# A minibinder for bacterial type-4 uracil-DNA glycosylase

The target was type-4 uracil-DNA glycosylase: MDYWSARALLEWQAELGATEALCDAPVDRYALEQAAPKPKPGAAPAPPPKPKEADPAEVAQKAARGAASLPALRDALAAFDHCDLKRGARNLVFSDGQPGARVMIIGEAPGRDEDLQGKPFVGRAGQLLDRMLEAIGLSRAENVYITNVLPWRPPQNRDPLPAEIAMLTPFLERHVALAEPDILVLMGNISCQAVLGKRGITRLRGQWDQAWNKPVIPMFHPAYLLRQPAQKRLAWADLLELKARLGSLS

The starting binder was: SNYTEEEALQEIVKYFKEQIKIGKEILKTDNKKAKKRQAEILDALLKFFEGDGFDENSDDPDIKKLSKEINALLKEIKKVLKELRSS

In silico complex, binder last:
Amino acid sequence: MDYWSARALLEWQAELGATEALCDAPVDRYALEQAAPKPKPGAAPAPPPKPKEADPAEVAQKAARGAASLPALRDALAAFDHCDLKRGARNLVFSDGQPGARVMIIGEAPGRDEDLQGKPFVGRAGQLLDRMLEAIGLSRAENVYITNVLPWRPPQNRDPLPAEIAMLTPFLERHVALAEPDILVLMGNISCQAVLGKRGITRLRGQWDQAWNKPVIPMFHPAYLLRQPAQKRLAWADLLELKARLGSLS
Amino acid sequence: SNYTEEEALQEIVKYFKEQIKIGKEILKTDNKKAKKRQAEILDALLKFFEGDGFDENSDDPDIKKLSKEINALLKEIKKVLKELRSS
């Protein structure tokens, strides 16, 4: 594939593969701001505006902060009732690999195979992830910890909603704190949104960032690489960057 | 900043050459654990790049040259892997 074709394909297909509908539609950030309630004037003194009902993200934050261990965090997620995804999923998909590993990988959400097995990254994309890690001497069996932003499969594998990401990010932040990795690897736009507040994986990949007091490297999601194998060369460069960073840490 | 496409291919070439060298050095030993570990790395490399197009017909002469080199190194990796598994 020539450079011009590869560059054009990256600009369209990476966004489509990792963040479908959101990239082709204007983000309606003003709708969130326009939802703010207004007090109503009245003939009698109006009561003060009622506080909003508990924000699901605030409820999540309290539940997550109360978890002092990975099993307690899993229990707090299992008990959390503000996310509708829980109703449609077969399993809570919490994590796989080695707690305390130096490398923690954060994907997007469970697919069909993950939902059936209760483990992240076990389908075709997960098998490619295993080959990526093994090719640089890493593995979930020995030295990698793996999770997703969402612990429940979206219906029919639809993309995660911004509210779902925001609501579950406090659990993810606590998950990282409890797992204590040295480095975070963000696989795709959804994990970048949750962890960095940024989108545009084609621009973000391979650039070291910081979140939650950890070095962070965004990479293409393996599912995108299955559809666009030519991009494996860029993903490979990012894997070598990860390996180099690991080697420089004491 | 981020790697360009040419730089990404250059890093692939360097890594493949290093892993081939390591494999050939391990073949001179009787270390079964090292042979198994190196075979696993080489097998993962082959499987990760399976179906990837290293375009030997690219209009960019640098990409063309690197792609030819990578495809030749993939053949050598297959050979070293076979020797590691049979030794």
């Amino acid at each position: 594939m020539d450079y011009w074709s590869a560059r054009a394909l990256l600009e369209w297909q990476a966004e489509l593969g990792a963040t479908e509908a959101l990239c082709d539609a204007p983000v309606d950030r003003y709708a969130l701001e326009q939802a703010a309630p207004k007090p109503k004037p009245g003939a009698a003194p109006a009561p003060p505006p009622k506080p909003k009902e508990a924000d699901p993200a605030e409820v999540a934050q309290k539940a997550a902060r109360g978890a002092a261990s990975l099993p307690a965090l899993r229990d707090a997620l299992a008990a959390f009732d503000h996310c509708d995804l829980k109703r449609g999923a077969r399993n809570l998909v919490f994590s796989d690999g080695q707690p305390g590993a130096r490398v923690m990988i954060i994907g997007e959400a469970p697919g069909r195979d993950e939902d059936l097995q209760g483990k992240p990254f076990v389908g075709r994309a997960g098998q490619l992830l295993d080959r990526m890690l093994e090719a640089i001497g890493l593995s979930r069996a020995e030295n990698v910890y793996i999770t997703n932003v969402l612990p429940w499969r979206p219906p029919q594998n639809r993309d995660p909603l911004p509210a779902e990401i925001a609501m579950l990010t406090p659990f993810l932040e606590r998950h990282v704190a409890l797992a204590e990795p040295d480095i975070l690897v963000l696989m795709g736009n959804i994990s970048c949104q949750a962890v960095l507040g940024k989108r545009g994986i084609t621009r973000l990949r391979g650039q070291w960032d910081q979140a939650w007091n950890k070095p962070v490297i965004p990479m293409f999601h393996p599912a995108y690489l299955l559809r666009q194998p030519a991009q494996k060369r860029l993903a490979w460069a990012d894997l070598l960057e990860l390996k180099a960073r690991l080697g420089s840490l004491s | 900043s981020n790697y360009t496409e040419e730089e990404a291919l250059q890093e692939i070439v360097k890594y493949f050459k290093e892993q081939i060298k390591i494999g050939k050095e391990i073949l001179k030993t009787d270390n079964k654990k090292a042979k198994k570990r190196q075979a696993e790395i080489l097998d993962a490399l082959l499987k990760f790049f399976e179906g990837d197009g290293f375009d030997e017909n690219s209009d960019d002469p640098d990409i063309k040259k690197l792609s030819k080199e990578i495809n030749a190194l993939l053949k050598e990796i297959k050979k070293v892997l076979k020797e590691l598994r049979s030794s």

Every structure and binding change here was computed from predicted interfaces, and none was measured.

## The contacts around target Trp236 and Ala135

The first design changed binder Phe48 to Met. From the second helix, the ring had rested against target Leu128, Met132, Lys232 and Trp236. Predicted affinity was about the same, so the starting binder remained the working design. Methionine kept target Met132, Trp236 and a backbone hydrogen bond to Lys232, and traded Leu128 for Leu239. A flexible hydrophobic chain could apparently stand in for the ring.

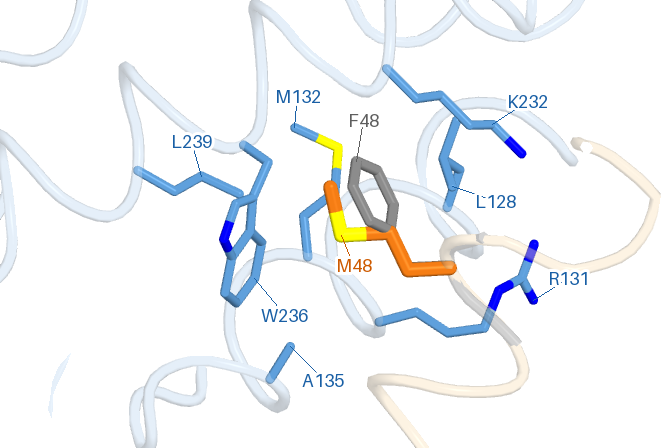
Binder Phe48 to Met near target Met132, Trp236 and Leu239, with the old side chain gray, the new one orange and target residues blue. Only one of the repeated predictions is pictured each time, with dashes for its possible hydrogen bonds; only those that persist from model to model count as bonds in the text.

Next came binder Tyr15 to Ile, Ala44 to Phe and Asp52 to Ile. The tyrosine, in the first helix, had hydrogen-bonded to the backbone of target Ala135 and touched Trp236 and Leu240. The second-helix alanine had met target Glu134 and Ala135, and the loop aspartate Lys232. Together these were predicted to weaken binding greatly. No reliable bound arrangement emerged, so the loss could not be traced to one replacement.

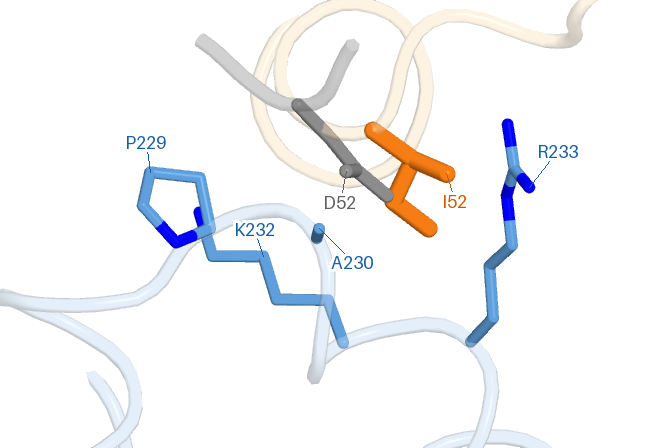
Binder Asp52 to Ile, with target Pro229, Ala230, Lys232 and Arg233.

Another design combined binder Glu18 to Met, Ala44 to Gly and Glu50 to Gln. The alanine had sat against target Glu134 and Ala135, while binder Glu18 had no steady partner and Glu50 only grazed target Lys232. Predicted binding hardly changed, and the design was set aside. The binder shifted, glycine brushed target Ala135, and the other new residues made no lasting contact. The alanine's methyl group seemed dispensable.

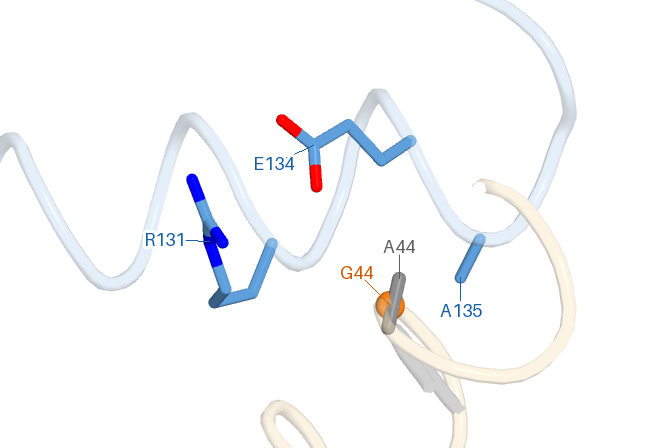
Binder Ala44 to Gly beside target Arg131, Glu134 and Ala135.

What about binder Tyr15 to Phe alone, removing the hydroxyl that bonded to target Ala135? This was computed to be roughly neutral, and tyrosine stayed. The new ring touched target Trp236 and Glu15, but with the binder docked differently, so the result did not show that the original arrangement could spare the hydrogen bond.

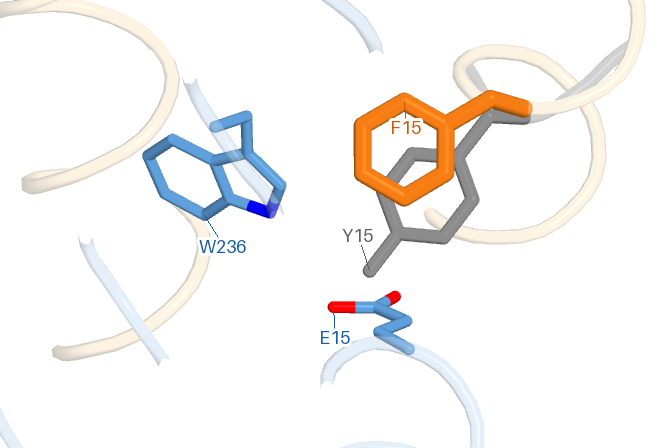
Binder Tyr15 to Phe near target Glu15 and Trp236, with the old binder laid onto the new pose.

Binder Ala44 to Glu was then paired with Asp55 to Val. The alanine had faced target Glu134 and Ala135, and the loop aspartate had no regular contact. Predicted affinity was far lower, and the complex could not be placed with confidence. A larger, negative side chain beside target Glu134 might have caused crowding or repulsion, although that replacement was not tested alone.

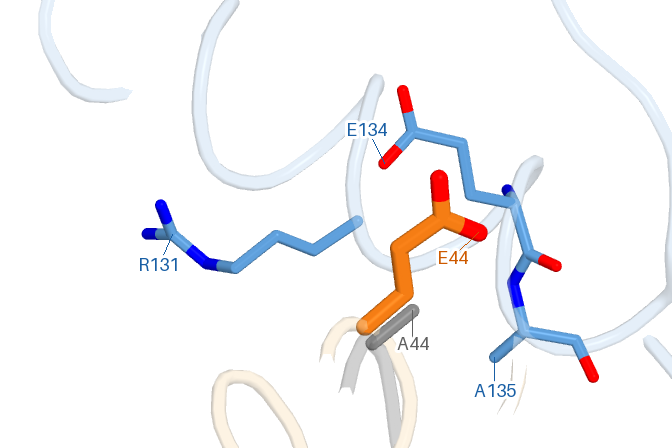
Binder Ala44 to Glu near target Arg131, Glu134 and Ala135, with the variant laid onto the earlier design's pose.

The next design joined binder Ile12 to Val with Tyr15 to Phe. The isoleucine had leaned on target Arg233 and Trp236, a helical turn from the tyrosine's bond to target Ala135. The pair was predicted to impair binding, and its placement was uncertain. Since the phenylalanine alone had been neutral, the shorter valine probably mattered, by itself or in combination.

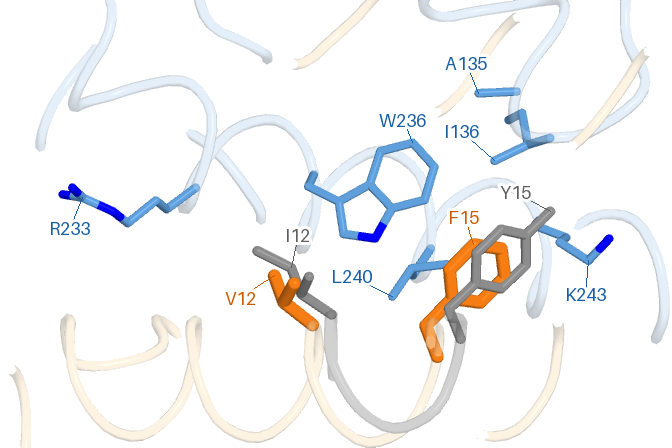
Binder Tyr15 to Phe and Ile12 to Val, with target Ala135, Arg233, Trp236 and Leu240.

Binder Ile12 to Leu and Phe48 to Met altered two residues that had both touched target Trp236. Predicted affinity held level, and neither was adopted. Both new side chains still reached that tryptophan. As the binder shifted, its Gly53 lost a backbone hydrogen bond to target Arg233, while its Asn2 bonded to target Gln207 and its Tyr3 met target Glu241, perhaps in compensation.

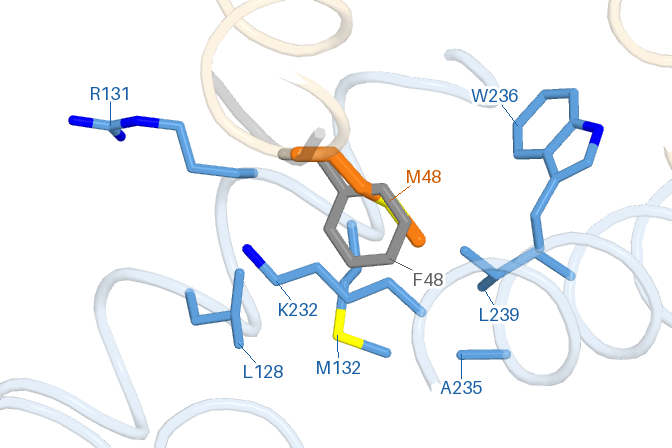
Binder Phe48 to Met among target Met132, Lys232 and Trp236.

## The first helix and the interface rim

Binder Glu5 to Phe replaced a first-helix residue that had formed a salt bridge with target Arg233. The design was predicted to bind about as tightly as before, and glutamate stayed. The ring lay against target Trp4 and Arg233, so new packing may have offset the lost charge pair.

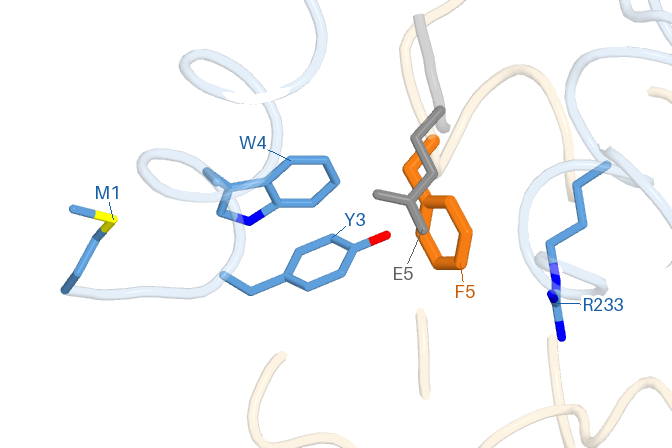
Binder Glu5 to Phe near target Trp4 and Arg233.

Farther along that helix came binder Glu11 to Met. The glutamate had only skimmed target Trp236 and Leu240. This replacement was predicted to strengthen binding greatly, and it entered the working design. Methionine settled against target Ala237 and Leu240. That nonpolar patch probably suited a hydrophobic chain much better than a carboxylate, which is costly to pull out of water.

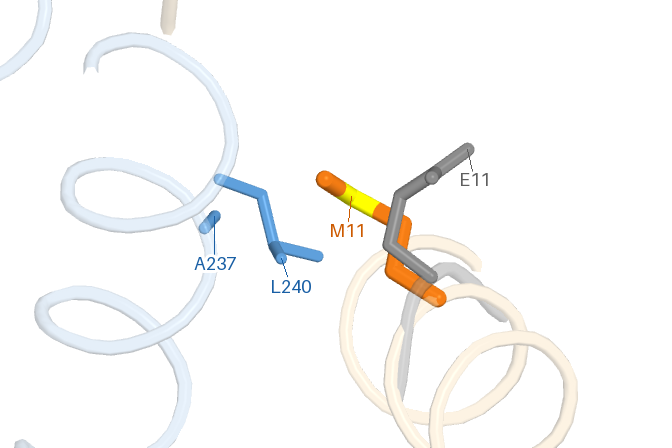
Binder Glu11 to Met beside target Ala237 and Leu240.

On that background came binder Ala8 to Arg, Tyr15 to Phe and Glu50 to Val. The alanine had touched target Arg233, the tyrosine had bonded to target Ala135, and the glutamate's backbone to target Lys232. The combination was computed to be strongly unfavorable and gave no dependable complex. Placing arginine against a target arginine was a plausible cause, but the other replacements could have contributed.

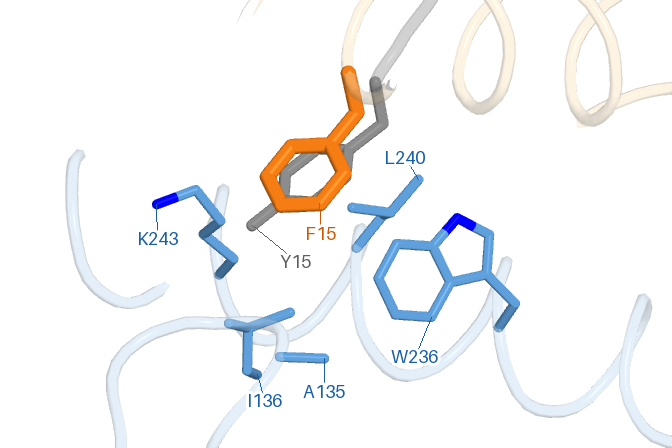
Binder Tyr15 to Phe, with target Ala135, Trp236 and Leu240.

Binder Arg37 to Lys was tried with Ser67 to Gln. The arginine, in the second helix, had made a salt bridge with target Glu142, while the third-helix serine had no steady contact. Predicted affinity was essentially unchanged, and neither was kept. Lysine preserved the bridge and touched target Gly137, and glutamine just reached target Arg233. Either positive side chain seemed to serve.

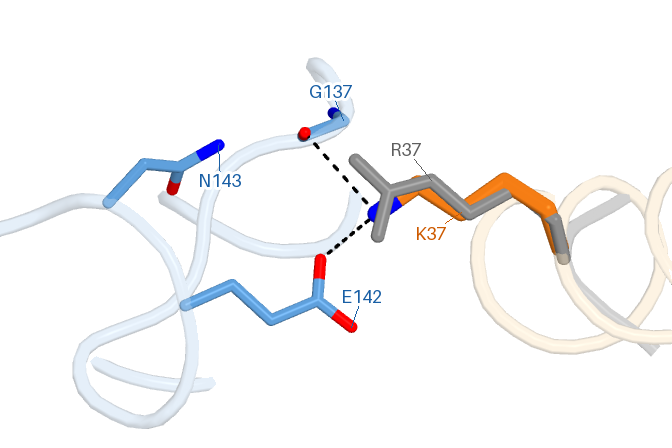
Binder Arg37 to Lys near target Gly137, Glu142 and Asn143.

## The surface around target Lys232 and Arg233

The next design carried binder Glu6 to Arg, Ala8 to Val and Glu50 to Lys. The first position had no regular partner, the second touched target Arg233, and the third bonded through its backbone to target Lys232. The computed effect was about neutral, leaving the working design alone. The contacts also persisted, which made sense for binder position 50, since a backbone bond needs no particular side chain.

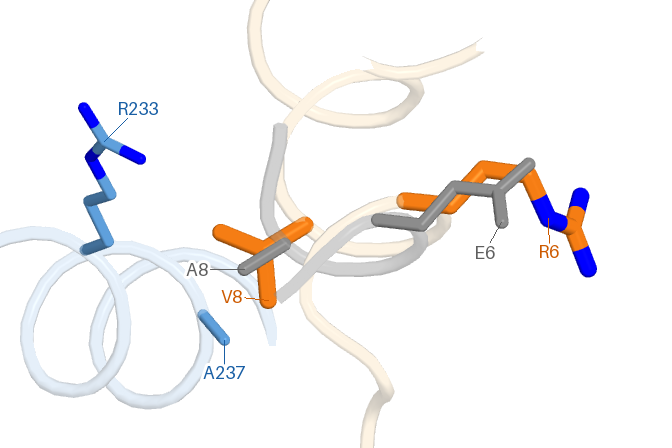
Binder Ala8 to Val and Glu6 to Arg, with target Arg233 and Ala237.

Then came binder Glu40 to Lys and Asp52 to Ala. The second-helix glutamate had lacked a steady contact, while the aspartate had touched target Lys232 and formed a salt bridge with Arg233. The pair was predicted to improve binding, and both were carried forward. Lysine now lay against target Glu134, and alanine kept target Lys232 while bonding through its backbone to Arg233. Reversing a negative charge near target Glu134 may have helped, though neither replacement was isolated.

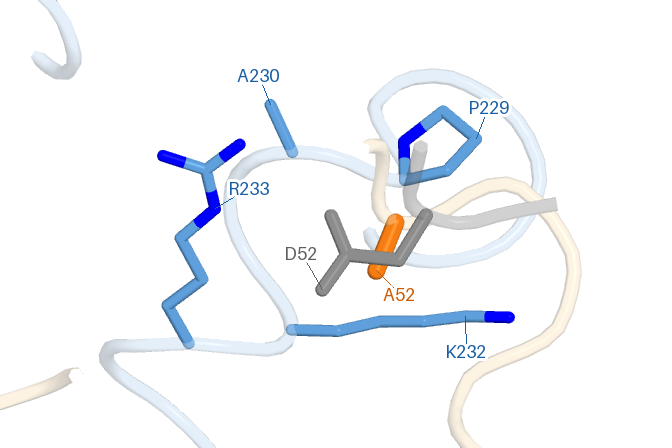
Binder Asp52 to Ala beside target Pro229, Ala230, Lys232 and Arg233.

Binder Ser1 to Trp and Glu5 to Trp followed. The terminal serine had brushed target Arg205, Gly206 and Gln207, and the glutamate had paired with target Arg233. This design was predicted to bind more weakly. Binder Trp1 found no stable partner, while Trp5 met target Ala230, Gln231 and Arg233. Losing the salt bridge seemed an incomplete explanation, because phenylalanine had been tolerated there; the extra bulk or the altered terminus might have mattered.

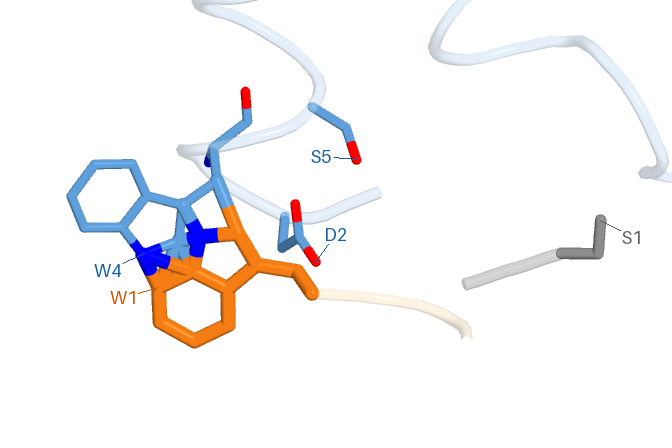
Binder Ser1 to Trp with target Asp2, Trp4 and Ser5, the old binder laid onto the new pose.

Another design combined binder Ala8 to Arg, Leu45 to Ile and Phe48 to Pro. The alanine had lightly touched target Arg233, the leucine had met target Ala135 and Trp236, and the ring had covered target Leu128, Met132, Lys232 and Trp236. Predicted affinity was much lower, with no trustworthy docking. Proline could have disturbed the helix while removing the ring's packing, but the arginine and isoleucine were suspects too.

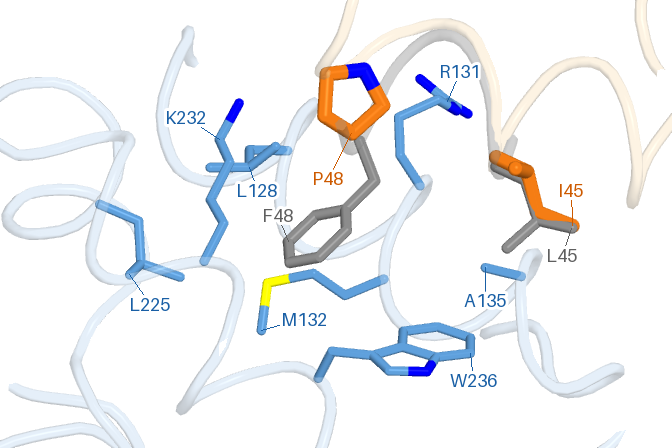
Binder Phe48 to Pro and Leu45 to Ile near target Met132, Ala135 and Trp236, with the variant laid onto the earlier design's pose.

Binder Ala8 to Leu came with Phe49 to Trp and Lys64 to Arg. The alanine had grazed target Arg233, the second-helix phenylalanine had rested on target Trp236, and the third-helix lysine had no steady partner. The set was predicted to bind more tightly and became the working design. Leucine reached target Arg233 and Leu234, tryptophan spanned target Lys232, Arg233 and Trp236, and the new arginine made no lasting contact. Binder Ile12 lost target Trp236, and binder Ala52 lost target Lys232. Broader packing plausibly outweighed those losses, though no single replacement could be credited.

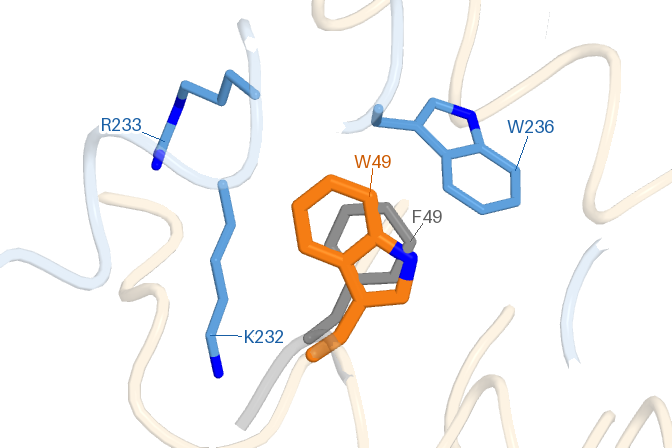
Binder Phe49 to Trp with target Lys232, Arg233 and Trp236.

## The hydrophobic faces of the helices

Next were binder Met11 to Val, Leu45 to Val and Trp49 to Tyr. On the target, methionine had touched Ala237, leucine Ala135 and Trp236, and tryptophan Lys232, Arg233 and Trp236. The design was predicted to bind far more weakly. Binder Val11 met target Leu240 instead, binder Val45 kept the same partners, and tyrosine held only target Trp236, adding a hydrogen bond. Binder Leu8 gained target Ala237 and binder Ile12 regained target Trp236, while binder Leu9 lost target Arg233. The valines, shorter and less suited to helices, may have supported the interface poorly.

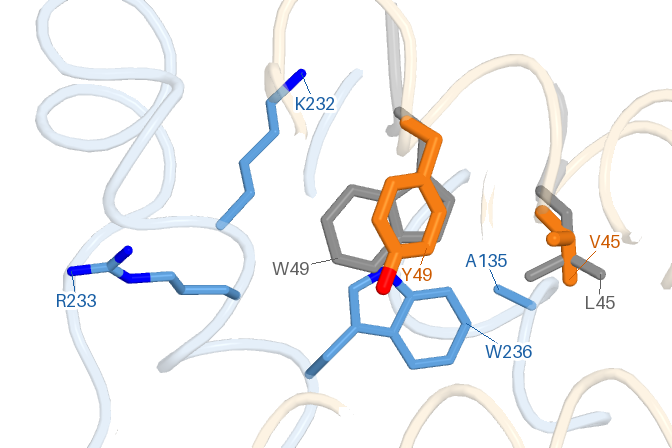
Binder Trp49 to Tyr and Leu45 to Val, with target Ala135, Lys232, Arg233 and Trp236.

Binder Ala44 to Gly was paired with Trp49 to Phe. The alanine had touched target Arg131, Glu134 and Ala135, and the tryptophan target Lys232, Arg233 and Trp236. Predicted affinity barely moved, and the working design stood. Glycine only skimmed the alanine's partners, and phenylalanine kept just target Trp236. Binder Ile12 and Ala52 recovered target Trp236 and Lys232 respectively, while binder Leu9 lost target Arg233. Neighbors apparently compensated for the smaller ring, suggesting that tryptophan was not essential.

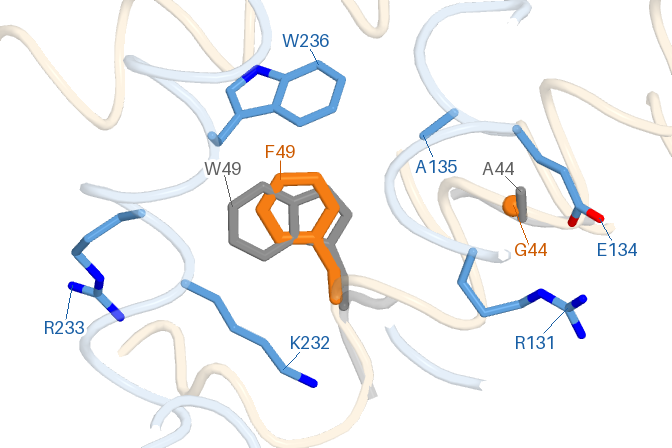
Binder Ala44 to Gly and Trp49 to Phe, with target Glu134, Ala135, Arg233 and Trp236.

## The interface as a whole

The best design carried binder Ala8 to Leu, Glu11 to Met, Glu40 to Lys, Phe49 to Trp, Asp52 to Ala and Lys64 to Arg. Its interface was confidently modelled, and its predicted affinity was far higher than the starting binder's.

Its sequence was: SNYTEEELLQMIVKYFKEQIKIGKEILKTDNKKAKKRQAKILDALLKFWEGAGFDENSDDPDIRKLSKEINALLKEIKKVLKELRSS

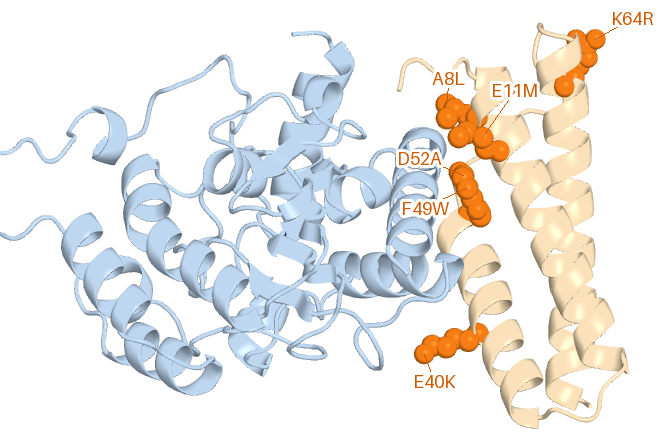
The whole final complex, with the target pale blue, the binder pale orange and side chains that differ from the start as orange spheres.

What did this target want? The predictions favored hydrophobic cover around target Trp236, Ala237 and Leu240, most clearly methionine at binder position 11. They favored keeping binder Leu45, with Phe or Met at 48, Trp or Phe at 49, and Ile or Leu at 12. Binder Tyr15 supplied a hydrogen bond to target Ala135, and a small residue suited binder position 44.

Around target Arg233, the favored binder offered a salt bridge from Glu5, packing from Leu8, Leu9 and Phe54, and backbone hydrogen bonds from Ala52 and Gly53. It also placed Lys40 beside target Glu134.

The predictions disfavored binders with bulk or negative charge at 44, arginine at 8, proline at 48, tryptophans at 1 and 5, or valine at 11, 12 or 45. Each of those warnings came from combined replacements, so each marked a risk whose individual cost remained unknown.